Antibody variants against the Empedobacter RNA polymerase alpha subunit C-terminal domain-containing protein

Target sequence: MKNNKIHSSSLSTKAKNTLSDFYWLTIGGKKIYKEISFSDVEPVNLAQISKLRNVGIITIKELTNFCKENDINYKAYKKPVDNRGRNKKQKQHA

Starting Fv (heavy chain H: and light chain L:, each numbered sequentially): VH: EVQLVQSGAEVKKPGESLKISCKGSGYTFTDYLIGWVRQMPGKGLEWMGIILPIRGSSRYSPSFQGQVTISADKSITTAYLQWSSLKASDTAMYYCARYTEEADFAYWGQGTLVTVSS VL: DIVMTQTPLSSPVTLGQPASISCRSSQSIVSQHGKTELSWLQQRPGQPPRLLIYDVSNRFSGVPDRFSGSGAGTDFTLKISRVEAEDVGVYYCMQSVGGTFTFGGGTKVEIK

A model of the two together, with the target as the first chain:
Amino acid sequence: MKNNKIHSSSLSTKAKNTLSDFYWLTIGGKKIYKEISFSDVEPVNLAQISKLRNVGIITIKELTNFCKENDINYKAYKKPVDNRGRNKKQKQHA
Amino acid sequence: EVQLVQSGAEVKKPGESLKISCKGSGYTFTDYLIGWVRQMPGKGLEWMGIILPIRGSSRYSPSFQGQVTISADKSITTAYLQWSSLKASDTAMYYCARYTEEADFAYWGQGTLVTVSS
Amino acid sequence: DIVMTQTPLSSPVTLGQPASISCRSSQSIVSQHGKTELSWLQQRPGQPPRLLIYDVSNRFSGVPDRFSGSGAGTDFTLKISRVEAEDVGVYYCMQSVGGTFTFGGGTKVEIK
Repeated sequence: MKNNKIHSSSLSTKAKNTLSDFYWLTIGGKKIYKEISFSDVEPVNLAQISKLRNVGIITIKELTNFCKENDINYKAYKKPVDNRGRNKKQKQHA
Repeated sequence: EVQLVQSGAEVKKPGESLKISCKGSGYTFTDYLIGWVRQMPGKGLEWMGIILPIRGSSRYSPSFQGQVTISADKSITTAYLQWSSLKASDTAMYYCARYTEEADFAYWGQGTLVTVSS
Repeated sequence: DIVMTQTPLSSPVTLGQPASISCRSSQSIVSQHGKTELSWLQQRPGQPPRLLIYDVSNRFSGVPDRFSGSGAGTDFTLKISRVEAEDVGVYYCMQSVGGTFTFGGGTKVEIK
């Protein structure tokens, strides 16, 4: 799975675009879209990805589940919890 | 041959809007990142931001976030840099540059001189 | 933010003699995939910048072999083995780690 291309994976179009944006804009990668593999984006840093434009919790959950199911190395996304413990949300609005 | 051709020099007053262009040719425009770089008179190079034209996804330098808009029109293979309200301190040369698969900023436009004065 | 510091600011050189330009990063510029993302640009008078070196030591297509890059950690060097008249200009280092880009302040090479 790690050497498989992102563009041909079972991820949604939004999730594929998000990983490609992470590769190009955050990692600073230079491969053309069709050549980007999962090994090029490992570890998939969900905290950094959550800071990209138009990335919401649905995409973060999809990417997290995909990485778990396909044994892709990733860094989990976690939000701070206030001292009262009431905020269970784990995403920031885009 | 890969070419980045920028729009011509501009003379503007403070408060005016401006949109300058960078037209790419000789390659598949949508496959490659385009960056914008500012050079103030007599000064060094400053990265402003980058865009991936096929998705319109852009990232800005913190110094330029909220100050400019970077966009692209893939149907005419053109990237843009835009101000809603120019300042005298925006007087500079502006370059666009394209990546290769191997290297950052390998191909450069000729530059667009923007002069903003009262 | 990663700060790139170049020395010297100006390098007057006798024609045919070597030149050496230093660039220091304020922190590591090694990507999560192990590449050191350091480039060198040349800007001749009145011209746009031109890529010389990428990934520390790789010459870009068409760049003469008198240009060489080296370095490790946070310290990097561009060398011109024999300066020619056409090498007059300003040289910039640039880091590109993590999708951000920071330029050094530039080093002016001139013939004395």

All structures and binding changes here are computed predictions, not measurements.

1. The first mutant has methionine in place of H:Ile50 in CDR-H2 and isoleucine in place of L:Gln32 in CDR-L1. The starting design cannot be placed reliably on the target, so what the old residues touch is unknown. The double mutation compromises predicted affinity, and the start remains the working design. The mutant's placement is uncertain too, leaving no contacts to explain the loss.

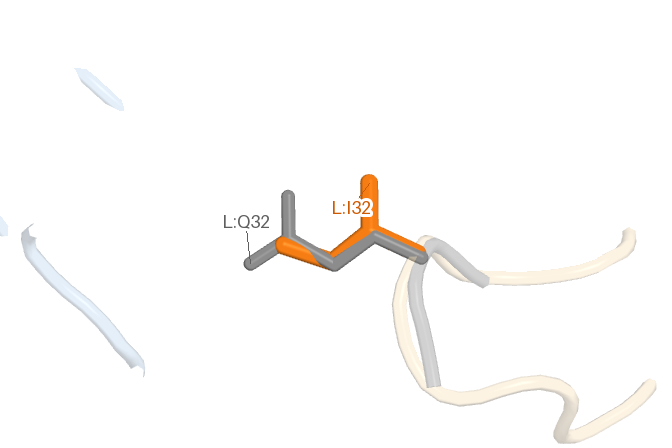
Isoleucine (orange) in place of L:Gln32 (gray), with the old binder laid onto the new pose and target residues, otherwise blue, too distant to draw. These views use one predicted model apiece and draw its polar contacts as dashes; some don't hold up in repeat predictions, and the text doesn't count them.

2. Next is valine in place of H:Leu52 in CDR-H2, again with no dependable picture of the old contacts. This mutant is predicted to be a stronger binder and becomes the working design. It settles into a defined pose, with H:Val52 against target Trp24. Valine keeps the hydrophobic character with one carbon fewer, which may let the loop sit more comfortably against the large indole ring.

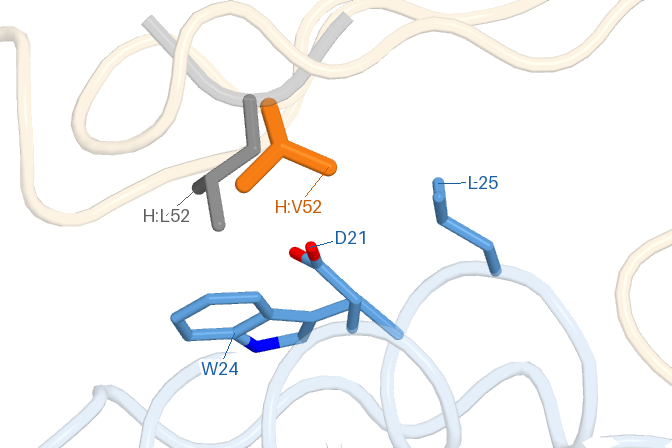
Valine in place of H:Leu52, with target Asp21, Trp24 and Leu25.

3. This mutant combines isoleucine in place of H:Leu33 in CDR-H1 with tyrosine in place of H:Asp104 in CDR-H3. The leucine rests on target Trp24, while the aspartate lies against target Lys30 and forms a salt bridge with it. The way I see it, the pair is a large gain for predicted binding, and both swaps enter the working design. H:Ile33 still meets target Trp24. H:Tyr104 lies along target Lys30 and hydrogen-bonds to the backbone of target Gly28. The lysine loses its salt bridges to both H:Asp104 and L:Glu37, so this target loop may prefer a neutral partner, though this mutant alone cannot divide the credit between the swaps.

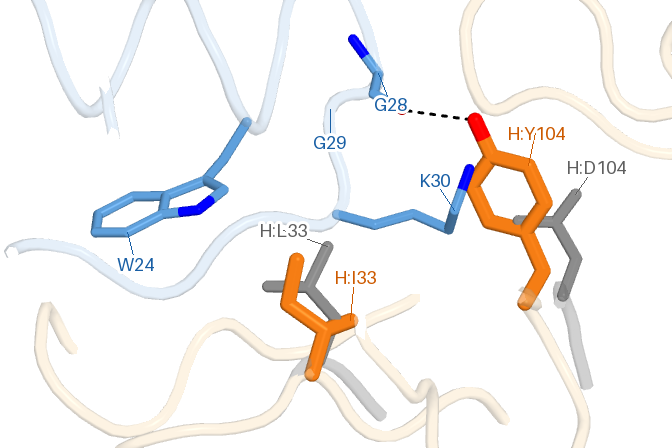
Tyrosine in place of H:Asp104 and isoleucine in place of H:Leu33, with target Trp24, Gly28, Gly29 and Lys30.

4. Now take glutamate in place of H:Tyr104, which touches target Lys30 and bonds to the target's Gly28 backbone. The swap greatly weakens modelled binding, so the tyrosine stays. Glutamate finds no lasting contact, and the return of the salt bridge between L:Glu37 and target Lys30 does not compensate. An unpaired charge near an interface is probably a poor substitute for a well-seated neutral side chain.

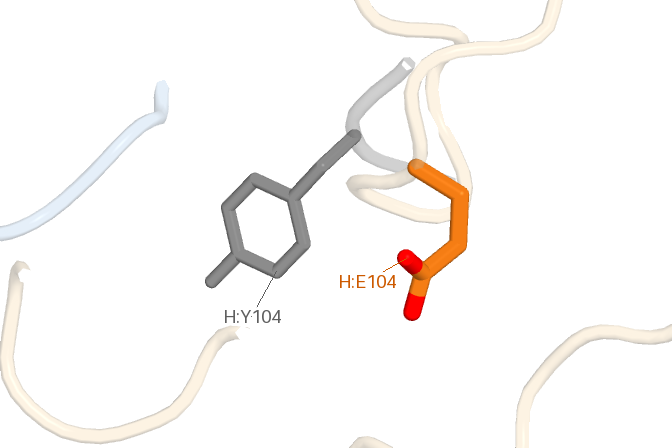
Glutamate in place of H:Tyr104, with the old binder laid onto the new pose and no target residue near enough to draw.

5. Also in CDR-H3, methionine goes in place of H:Tyr99, another residue lying against target Lys30. Note: this swap is expected to weaken the complex severely, and it is not kept. Methionine still reaches the lysine, and L:Glu37 regains its salt bridge there. My inference is that a flat, rigid ring supports the lysine, or the CDR itself, in a way that a flexible chain cannot.

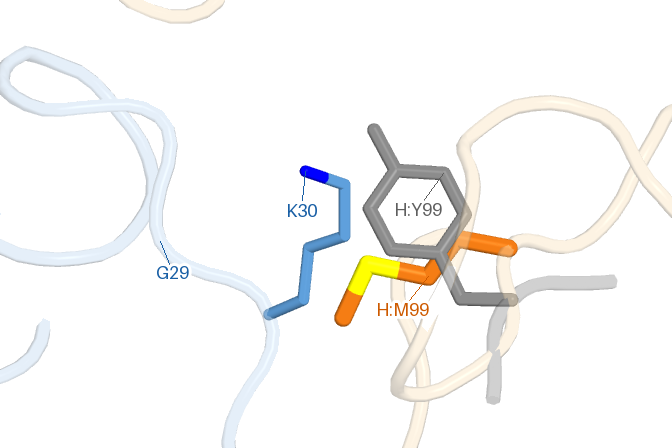
Methionine in place of H:Tyr99, with target Gly29 and Lys30.

6. Here aspartate in place of H:Tyr104 comes with lysine in place of L:His33 in CDR-L1. The tyrosine engages target Gly28 and Lys30, while the histidine only grazes target Ser39 and Asp40. The double mutation badly compromises predicted affinity, and neither swap is carried forward. H:Asp104 and L:Glu37 both form salt bridges with target Lys30, but the bond to target Gly28 is gone. L:Lys33 leans on target Asp40 without a salt bridge. Given the glutamate result, I suspect the aspartate, although the two effects are mixed here.

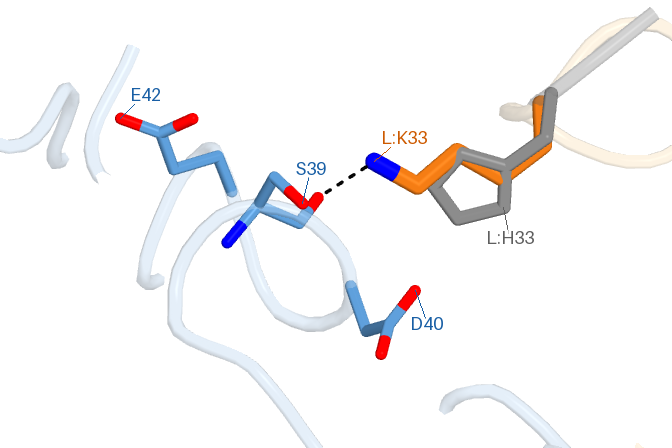
Lysine in place of L:His33, with target Ser39, Asp40 and Glu42.

7. This mutant has threonine in place of H:Arg55 in CDR-H2 and isoleucine in place of L:Gln32. The arginine lies against target Asn17 and forms a salt bridge with target Asp21, and the glutamine brushes target Ile27 and Glu42. As a variant of the working design, it is predicted to be about an equally effective binder, and it is not adopted. H:Thr55 fits against target Asn17 and Asp21 and hydrogen-bonds to the latter, while L:Ile32 meets target Ile27. Either threonine is an adequate stand-in, or the new hydrophobic contact on the light chain offsets its cost.

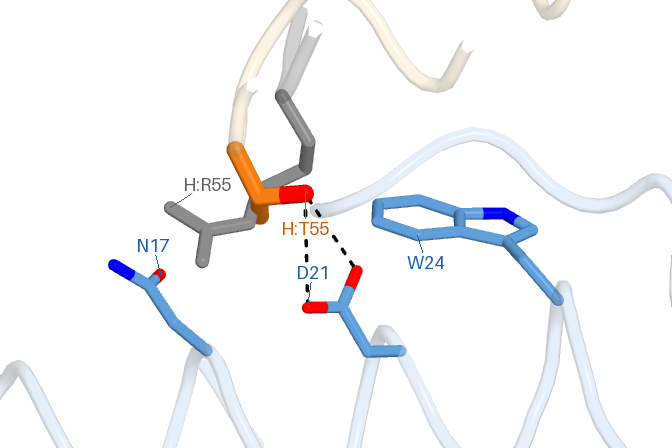
Threonine in place of H:Arg55, with target Asn17, Asp21 and Trp24.

8. Consider asparagine in place of H:Tyr104, the partner of target Gly28 and Lys30. The way I see it, this is roughly a non-event for predicted binding, and the working design keeps tyrosine. Asparagine stays against target Lys30 but drops the bond to target Gly28. Elsewhere, L:Glu37 pairs with the lysine and L:Gln32 gains a hydrogen bond to the backbone of target Glu42. Neither the ring nor its hydrogen bond therefore seems essential, at least when the replacement is neutral and stays in contact.

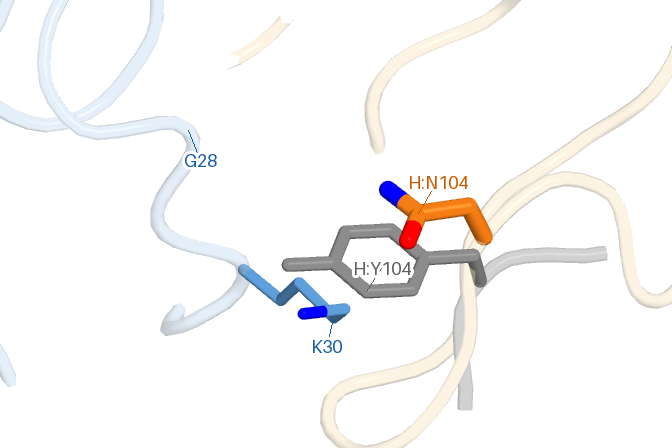
Asparagine in place of H:Tyr104, with target Gly28 and Lys30.

9. Aspartate in place of H:Tyr104 now comes alone, replacing the same contacts with target Gly28 and Lys30. It sharply weakens computed binding and is discarded. The aspartate touches target Lys30 and forms a salt bridge with it, and L:Glu37 pairs with the lysine too. Aspartate and asparagine are nearly the same shape, so charge is the likely difference. An acid is costly to strip of water, and it may also be repelled by L:Glu37 as both approach one lysine.

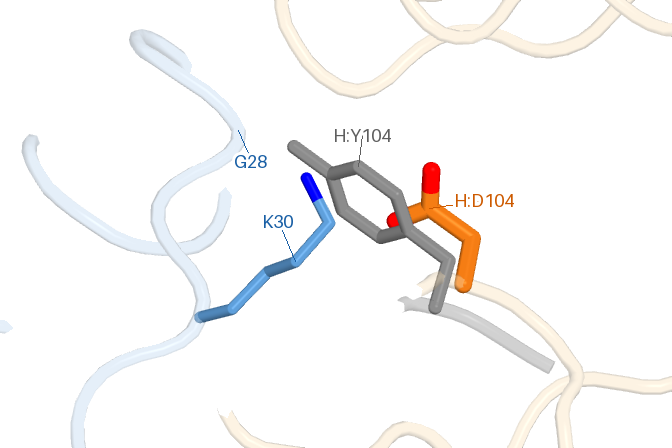
Aspartate in place of H:Tyr104, with target Gly28 and Lys30.

10. Back in CDR-H2, tyrosine goes in place of H:Val52, which sits on target Trp24. Note: this swap is expected to weaken the complex greatly, so valine stays. The tyrosine still meets target Trp24 and hydrogen-bonds to the backbone of target Gly29, but the whole pose moves. H:Ile33 slides from target Trp24 to Lys30, and H:Arg59 moves its backbone bond from target Leu25 to Trp24. H:Glu101 picks up target Lys31, while H:Tyr32 loses target Ile32. Together with the leucine comparison, this suggests room for only a small side chain.

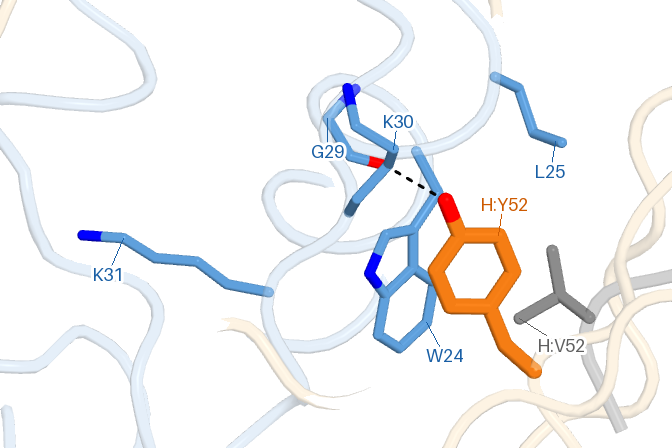
Tyrosine in place of H:Val52, with target Trp24, Leu25, Gly29, Lys30 and Lys31.

11. Leucine in place of H:Tyr32 in CDR-H1 is paired with arginine in place of L:His33. The tyrosine rests on target Ile32, and the histidine skims target Ser39 and Asp40. The double mutation compromises predicted affinity and is set aside. Neither new side chain keeps a stable hold on the target. Losing the tyrosine's packing is a plausible cause, but neither swap is tested alone.

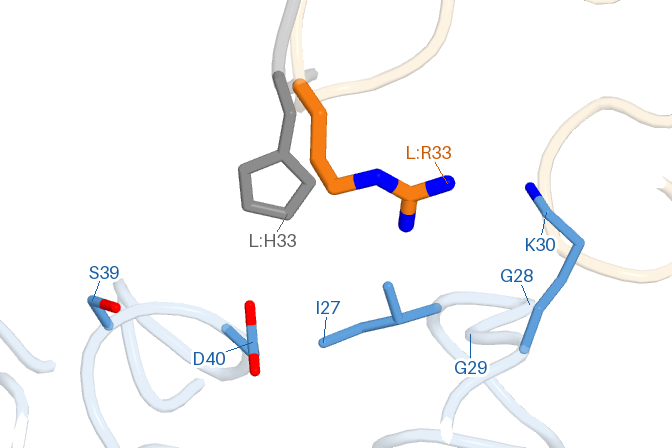
Arginine in place of L:His33, with target Ile27, Gly28, Gly29, Lys30, Ser39 and Asp40.

12. The next mutant has serine in place of H:Ala103, a CDR-H3 residue in only glancing contact with target Lys30. As a variant of the working design, it is predicted to be a much weaker binder, so alanine stays. Serine makes no consistent contact, and its neighbour H:Tyr104 lets go of both target Gly28 and Lys30. The alanine probably helps set the loop's shape, which even one added hydroxyl can disturb.

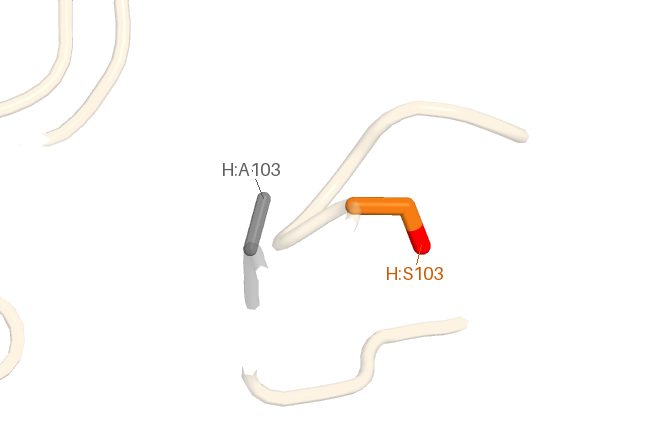
Serine in place of H:Ala103, with the old binder laid onto the new pose and no target residue near enough to draw.

13. In CDR-H2, threonine goes in place of H:Ser58, which just brushes target Leu25. The way I see it, this is a gain for predicted binding, and it joins the working design. Threonine touches target Leu25 just as lightly, while over in CDR-H3, H:Glu101 comes to rest on target Ile32. The local contacts do not explain the gain, though a beta-branched residue might steady the backbone here.

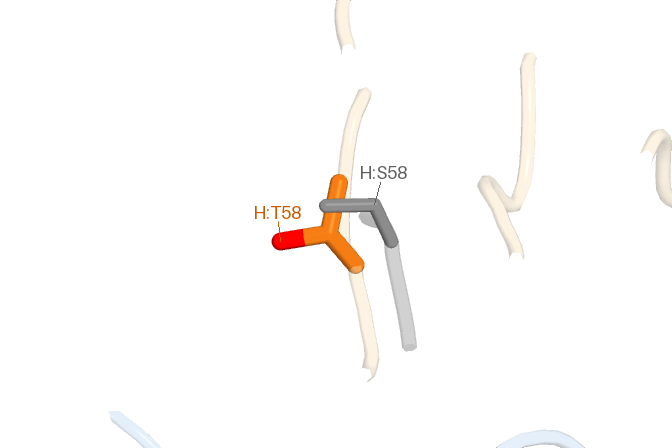
Threonine in place of H:Ser58, with no target residue near enough to draw.

14. Now serine goes in place of H:Arg55. In the current working design, the arginine lies along target Asn17, hydrogen-bonds to it and to target Ser20, and forms a salt bridge with target Asp21. The swap greatly weakens modelled binding and is not kept. Serine manages only a hydrogen bond to target Asp21, and a new contact between H:Ile54 and target Tyr33 does not make up the difference. Arginine and threonine both cover target Asn17, so that packing may matter, although threonine is tested only alongside a second swap.

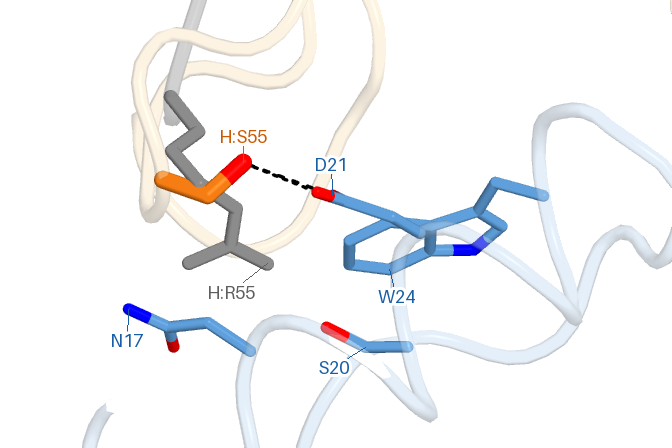
Serine in place of H:Arg55, with target Asn17, Ser20, Asp21 and Trp24.

15. This mutant carries aspartate in place of H:Ile54 in CDR-H2 and aspartate in place of H:Tyr104. The isoleucine sits on target Trp24, and the tyrosine engages target Gly28 and Lys30. Note: the pair is expected to weaken the complex severely, and the working design is unchanged. H:Asp54 has no lasting contact, while H:Asp104 and L:Glu37 again pair with target Lys30. A carboxylate is probably a poor match for the tryptophan's face, but H:Asp104 is so costly alone that the share due to H:Asp54 is unknown.

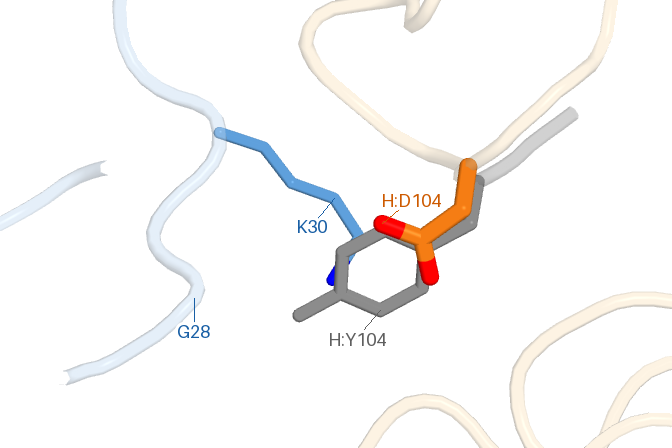
Aspartate in place of H:Tyr104, with target Gly28 and Lys30.

The best design overall carries H:Ile33, H:Val52, H:Thr58 and H:Tyr104. It has a confidently modelled interface and is predicted to bind far better than the start.

Its sequence: VH: EVQLVQSGAEVKKPGESLKISCKGSGYTFTDYIIGWVRQMPGKGLEWMGIIVPIRGSTRYSPSFQGQVTISADKSITTAYLQWSSLKASDTAMYYCARYTEEAYFAYWGQGTLVTVSS VL: DIVMTQTPLSSPVTLGQPASISCRSSQSIVSQHGKTELSWLQQRPGQPPRLLIYDVSNRFSGVPDRFSGSGAGTDFTLKISRVEAEDVGVYYCMQSVGGTFTFGGGTKVEIK

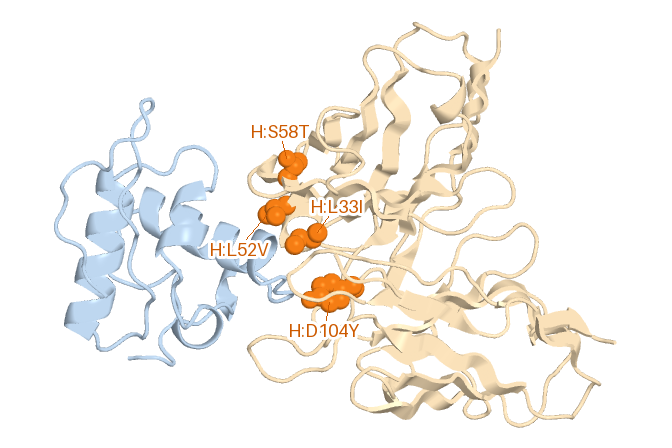
The whole final complex, with the target pale blue, the binder pale orange and side chains that differ from the start as orange spheres.

So what does this target want? The predictions favor compact hydrophobic side chains over its helical Trp24 and Leu25, supplied by H:Ile33, H:Ile50, H:Val52 and H:Ile54. Beside that patch they favor polar groups: H:Arg55 spans target Asn17, Ser20 and Asp21, H:Ser57 bonds to target Asp21, and H:Arg59 bonds to the backbone of target Leu25.

At the target's Gly28 to Ile32 loop, they favor an aromatic H:Tyr99 and a neutral residue at H:104, either tyrosine or asparagine, against target Lys30. H:Asp31, H:Tyr32 and H:Glu101 cover target Ile32. Farther along, L:Gln32 and L:His33 bond to the backbone of target Glu42 and Ser39, respectively. H:Ala103 and H:Thr58 are each preferred over serine despite hardly meeting the target.

The predictions argue against bulk at H:52, serine at H:55, methionine at H:99 and, most consistently, an acid at H:104, even when it forms a salt bridge with target Lys30.